The target is an ArsR/SmtB family transcription factor from Microbacteriaceae.

Target sequence: MERSILVDSTATPAITPEDADVARAVRVLALLAEPTRFRIILATQYGPMSVNHLADIVERSPAAVSQHLAKLRAAGLVRRESHGNQAFYSAVDEHAIAIAHAVAMQAEHHADGTSSQHHAGENPT

Starting nanobody binder, numbered sequentially along the chain: QVQLVESGGGSVQAGGSLRLSCAASGNTSSIEVMGWFRQGPGKEREGVASIIRIAGLKYYTDSVKGRFTISQDNAKNTIYLQMNSLKPEDTAMYFCAGAPPGSGPLDIPESYAYWGRGTQVTVSS

A model of the two together, with the target as the first chain:
């Protein structure tokens, strides 16, 4: 069936289901585009972890980690559990974890290529 | 189908240093975490240090922070434990362990699917 619906230039911009999906995807990427939150996602797949435990792993203050965890939790990327008087966090979004892994692998491959840049001296004959 | 082989154990005087190695072989692509555990005489096995390989994120138990350093050589599928300022209470059998992604808390033996046979470290006063 030929798609004949023309763009209605007078309509209020409606977010199609596909546009809303893209917006959600971009928001996840924006959250992961911060080095500490990136590391927190990778670490919390081995959760549950306390804020102090995560602070040690990602080498930041507990206060900074708490702020990042609040953003990740609000986006549904980690869940918070209480055990006694402490809060513990686990990564709960398998797709966000998979993205973080893929980007980390891509970055590792790119750095390897960059680290071999020094090499001017190839003179076979 | 994964083998972990520790080496580098031995005897040393208090204040000395040792470097342990753990080489992984077989289906090593499934291992995301590697780490070191130890078991002293009459004690339960406890976590010492772990590394999340993809991003080089490191965890240490409190009693070894500042003295021990975990590291990795991805080309050789090997992790190391540099142990400095050794104390008699560090005397133990040291085990290398490995786990797939999302296996569980890093300091809990039950999180790890693969284990080496161990290497003895003895620290004399």
């Amino acid at each position: 069936m030929e798609r004949s619906i023309l763009v209605d230039s007078t309509a209020t911009p409606a977010i199609t289901p596909e546009d809303a999906d893209v917006a959600r995807a971009v928001r996840v990427l924006a959250l992961l585009a911060e080095p500490t939150r990136f590391r927190i996602i990778l670490a919390t797949q081995y959760g549950p972890m306390s804020v102090n435990h995560l602070a040690d792993i990602v080498e930041r203050s507990p206060a900074a980690v708490s702020q990042h965890l609040a953003k990740l939790r609000a986006a549904g990327l980690v869940r918070r559990e209480s055990h006694g008087n402490q809060a513990f966090y686990s990564a709960v979004d398998e797709h966000a974890i998979a993205i973080a892994h893929a980007v980390a692998m891509q970055a590792e491959h790119h750095a390897d290529g960059t680290s071999s840049q020094h090499h001017a001296g190839e003179n076979p004959t | 189908q994964v083998q972990l082989v520790e080496s580098g154990g031995g005897s040393v005087q208090a204040g000395g240093s040792l470097r342990l190695s753990c080489a992984a072989s077989g289906n090593t692509s499934s291992i995301e975490v590697m780490g070191w555990f130890r078991q002293g005489p009459g004690k339960e096995r406890e976590g010492v240090a772990s590394i999340i390989r993809i991003a080089g994120l490191k965890y240490y138990t409190d009693s070894v922070k500042g003295r021990f350093t975990i590291s990795q050589d991805n080309a050789k599928n090997t992790i190391y434990l540099q142990m400095n300022s050794l104390k008699p209470e560090d005397t133990a059998m040291y085990f290398c362990a490995g786990a797939p992604p999302g296996s569980g808390p890093l300091d809990i033996p039950e999180s790890y699917a693969y284990w080496g046979r161990g290497t003895q470290v003895t620290v004399s006063s």

All structures and binding outcomes described here are computed, not measured.

Making Y59A and L106F together gives a binder predicted to be poorer than the starting design. In CDR2, Tyr59 lies against target His53 and Ile57, whereas alanine keeps no steady contact. In CDR3, Phe106 meets target Tyr46 and Met49 just as leucine does. Binder Ile52 also loses target Ala43, and binder Ile54 loses target Leu42. Shortening residue 59 is a plausible cause, but the changes are not tested separately.

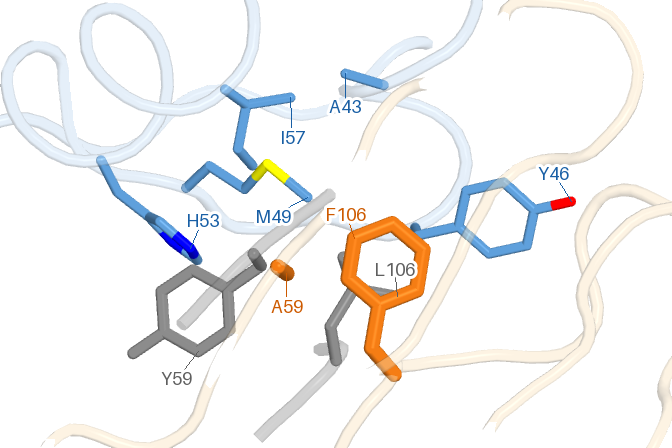
Y59A and L106F near target Ala43, Tyr46, Met49, His53 and Ile57, with old side chains gray, new ones orange and target residues blue. The close-ups each come from a single predicted structure, whose polar contacts are dashed; the text counts only contacts that most of the models share.

Variant P101R is predicted to bind more tightly than the starting design. The CDR3 proline only grazes target Gln45, Tyr46 and His101. Arginine packs against Gln45 and His101 and hydrogen-bonds to the latter, so its reach and polar tip probably suit this patch. This variant becomes the current lead.

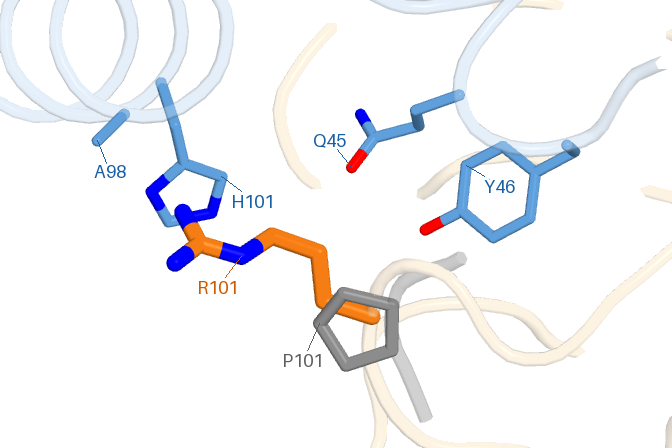
P101R beside target Gln45, Tyr46, Ala98 and His101.

V33L seems neutral for predicted binding and is not kept. Either hydrophobic side chain at this CDR1 position rests on target Tyr46. Binder Glu32 loses its hydrogen bond to target His101, and binder Arg101 its contact with target Gln45, at no evident net cost.

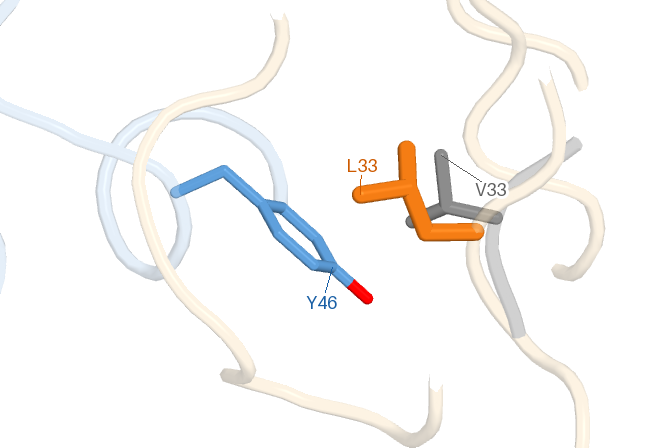
V33L beside target Tyr46.

With P100R, the binder is expected to bind about as tightly as the current lead, which stays. Both proline and arginine at this CDR3 position merely brush target Tyr46, so the added charge finds no partner.

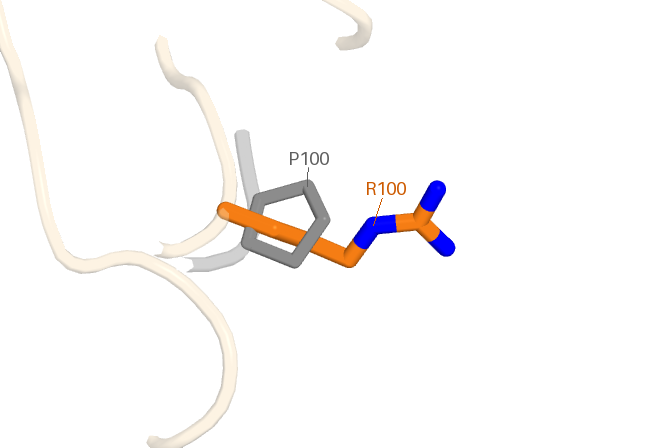
P100R, with no target residue close enough to be drawn.

For the P100G variant, predicted affinity holds steady, and the change is set aside. Glycine has the same marginal contact with target Tyr46. That such different residues perform alike suggests this side chain contributes little.

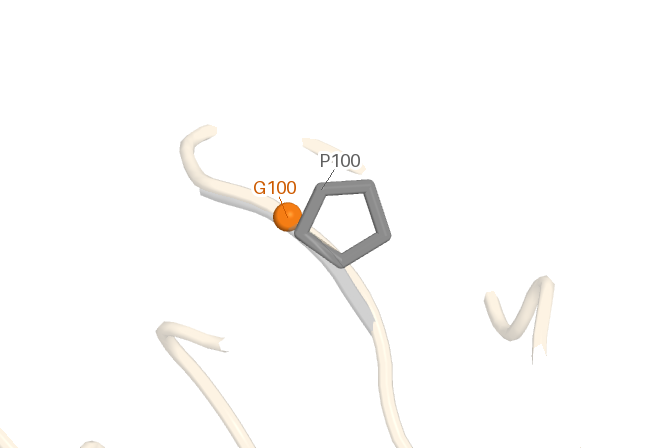
P100G, with no target residue within drawing range.

G102P gives a binder predicted to be far poorer than the current lead. The CDR3 glycine scarcely meets target Gln45 and Tyr46, while proline packs against Tyr46. Binder Glu32 switches its hydrogen bond from target His101 to Tyr46, and binder Ile52 and Arg101 lose target Ala43 and Gln45, respectively. The loop may need a backbone shape that glycine allows and proline forbids.

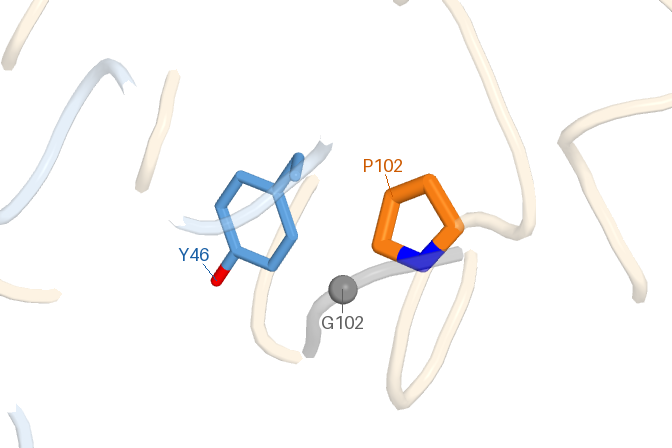
G102P beside target Tyr46, with the old binder laid onto the new pose.

Variant E32L is predicted to bind more loosely than the current lead. In CDR1, Glu32 hydrogen-bonds to target His101, which leucine can only pack against. Binder Arg101 gains contact with target Ile97, while binder Tyr59 loses target Ile57. Position 32 appears to prefer a side chain that can accept a hydrogen bond.

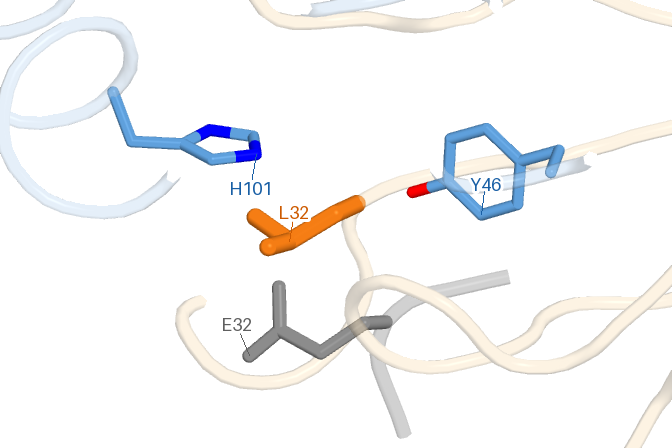
E32L near target Tyr46 and His101.

K58R appears to leave predicted binding unchanged and is not adopted. The CDR2 lysine skims target Ile57, and arginine skims both Asp56 and Ile57. The pose shifts, but the swap preserves the charge and creates no firm contact.

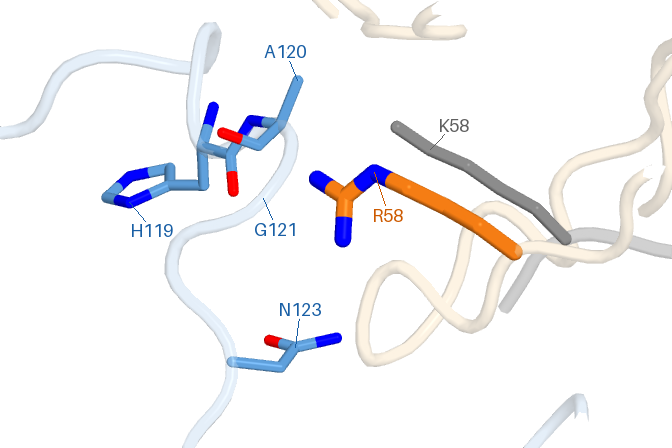
K58R with target His119, Ala120, Gly121 and Asn123.

With S103G, the binder is expected to bind much less tightly than the current lead. Serine and glycine at this CDR3 position both make only glancing contact with target Tyr46. Binder Arg101 loses target Gln45, but that also happens harmlessly with V33L, so the contacts do not explain the drop. Added flexibility may unsettle the loop.

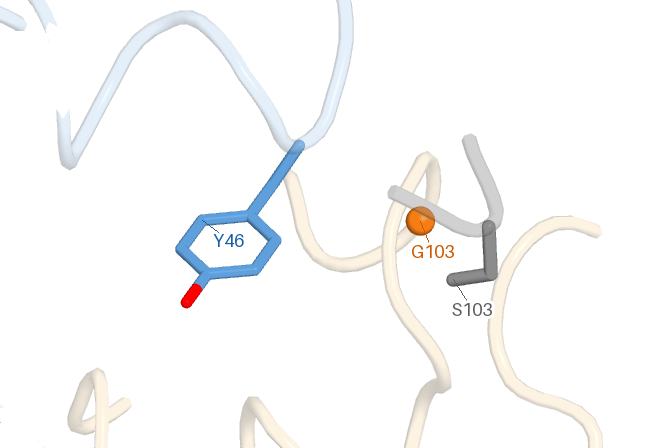
S103G beside target Tyr46.

For the variant combining E32D and V33L, predicted affinity improves. The shorter Asp32 hydrogen-bonds to target Tyr46 instead of His101, and Leu33 packs on the same tyrosine, as valine does. Binder Arg101 gives up target Gln45. Because V33L alone is neutral, the gain probably comes from aspartate or from the pairing, which offers Tyr46 both polar and hydrophobic partners. Both changes join P101R in the current lead.

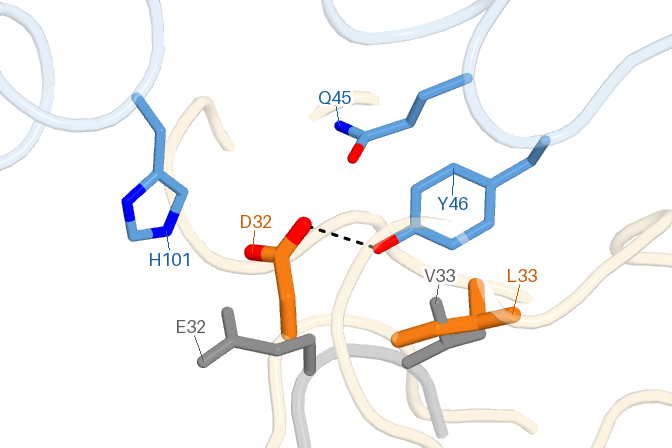
E32D and V33L near target Gln45, Tyr46 and His101.

L33H with Y59L yields a binder predicted to be far poorer than the current lead. His33 stays against target Tyr46, and Leu59 reaches target His53 and Ile57, where tyrosine in the current lead meets only His53. The pose shifts, however, and binder Ile52, Ile54 and Leu106 lose target Ala43, Leu42 and Met49, respectively. This variant alone cannot show which change disturbs the hydrophobic packing.

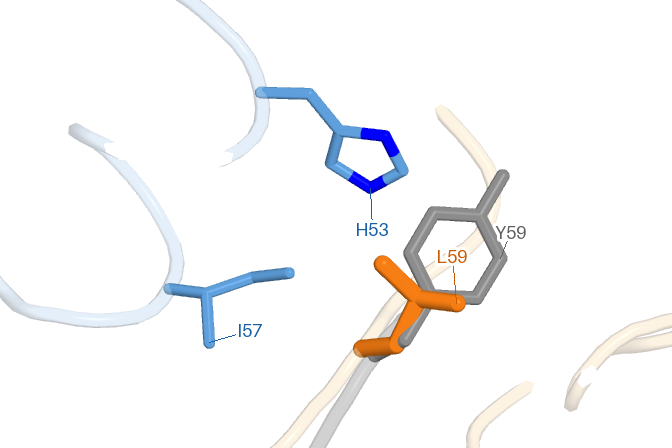
The Y59L change of this variant, beside target His53 and Ile57.

Variant L57W is predicted to bind far more loosely than the current lead. In CDR2, Leu57 fits among target Arg39, Ala43 and Ile57. With tryptophan, no reliable binding pose emerges, so its contacts cannot be described. The large ring is probably too bulky for this space between helical residues.

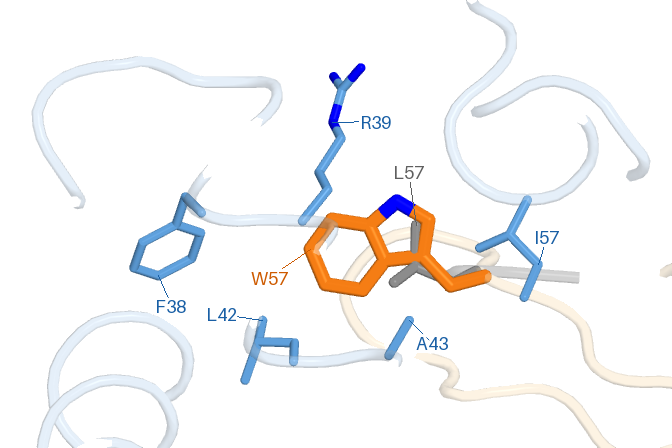
L57W among target Phe38, Arg39, Leu42, Ala43 and Ile57.

Y59L alone seems to help predicted binding, and it is carried into the current lead. Leucine keeps the contact with target His53 and adds target Ile57, although binder Leu106 loses target Met49. A branched hydrophobic side chain may fit this helical surface better than a tyrosine ring. The result also implicates L33H, alone or in combination, in the earlier paired loss, perhaps because histidine is too polar there.

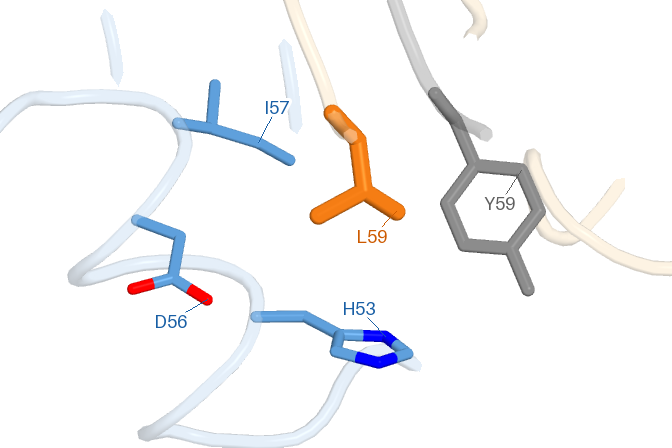
Y59L near target His53, Asp56 and Ile57.

With L106K, the binder is expected to bind much less tightly than the current lead. Leucine packs against target Tyr46, whereas Lys106 forms a backbone-to-backbone hydrogen bond with it and rests on target Met49. Binder Leu59 trades target His53 for Met49. The new bond apparently does not make up for the lost side-chain packing and a charge placed beside a hydrophobic surface.

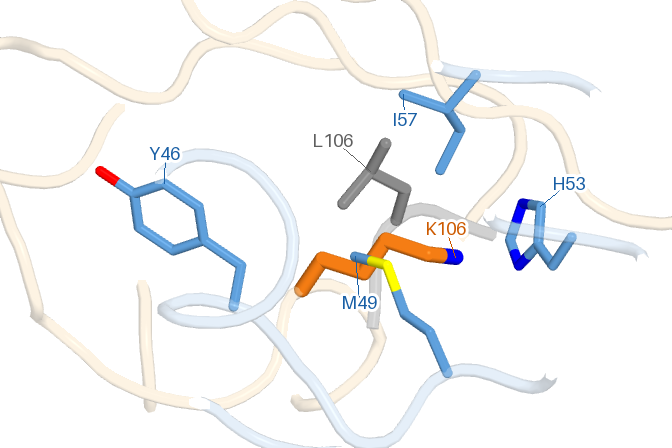
L106K with target Tyr46, Met49, His53 and Ile57.

For the S29H variant, predicted affinity is essentially unchanged, and the current lead stays. Neither residue at this CDR1 position holds a steady contact with the target, which probably explains the tolerance.

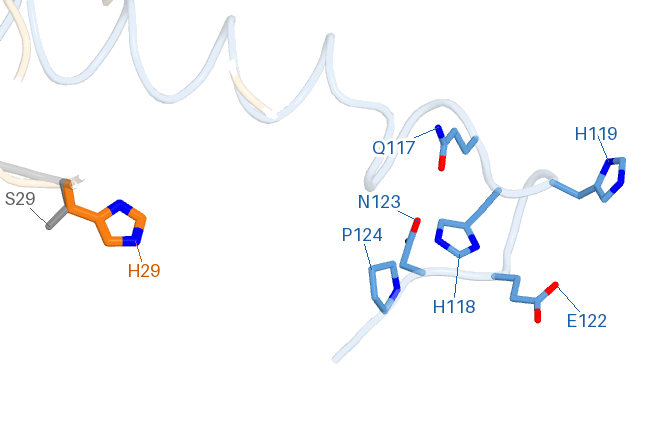
S29H with target Gln117, His118, His119, Glu122, Asn123 and Pro124.

G26M with S103P produces a binder predicted to be far poorer than the current lead. Residue 26, in CDR1, has no lasting target contact before or after. The faint contact of residue 103 moves from target Tyr46 to Gln45, and binder Leu57 gains target Ala43. These contacts do not account for the loss. Either change could distort its loop, and although S103G suggests that position 103 is sensitive, neither is tested alone.

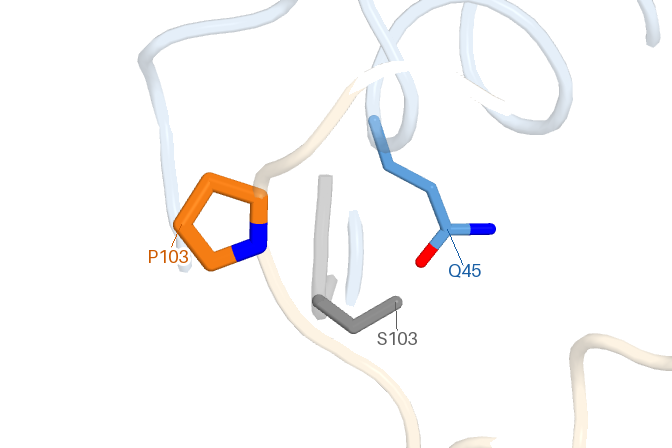
The S103P change beside target Gln45, with the old binder laid onto the new pose.

Variant R101N is predicted to bind far more loosely than the current lead. Arginine packs against target His101, while asparagine, like the original proline, only grazes target Gln45, Tyr46 and His101. Binder Leu106 regains target Met49, and binder Leu59 loses target His53. Polarity alone seems insufficient here, and the length of arginine, possibly with its charge, appears to matter.

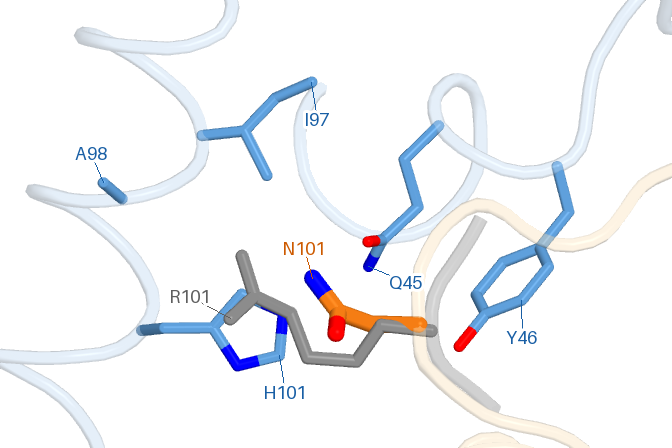
R101N near target Gln45, Tyr46, Ile97, Ala98 and His101.

The best design overall carries E32D, V33L, Y59L and P101R. It is predicted to bind far better than the starting design, and its interface is modelled with confidence.

Final sequence: QVQLVESGGGSVQAGGSLRLSCAASGNTSSIDLMGWFRQGPGKEREGVASIIRIAGLKLYTDSVKGRFTISQDNAKNTIYLQMNSLKPEDTAMYFCAGAPRGSGPLDIPESYAYWGRGTQVTVSS

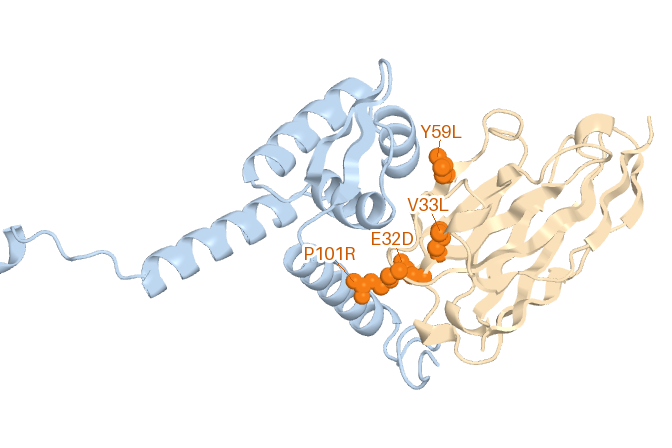
The whole final complex, with the target pale blue, the binder pale orange and side chains that differ from the start as orange spheres.

The predictions favor a binder that covers this largely helical surface with aliphatic side chains and a few well-placed polar ones. Target Tyr46 is central, taking a hydrogen bond from binder Asp32 and packing from binder Leu33, Ile52 and Leu106. Target His101 is best served by a long arginine at binder position 101. Among the CDR2 residues, leucine suits position 57, against target Arg39 and Ile57, and position 59, against target His53 and Ile57.

Other modelled contacts are not tested by substitution. Binder Ile52 also meets target Ala43, binder Ile54 covers target Leu42, His101, Ala104 and Met105, and binder Pro105 rests on target Gly47. Framework Lys65 forms a salt bridge with target Asp56, which also lies near the like charge of binder Asp62.

In the binder, the predictions favor retaining Gly102 and Ser103 despite their slight contacts, probably for loop shape. They disfavor leucine at 32, tryptophan at 57, short side chains at 101 and lysine at 106, and less certainly histidine at 33 and alanine at 59. Positions 29, 58 and 100 tolerate the changes tried but offer no predicted gain.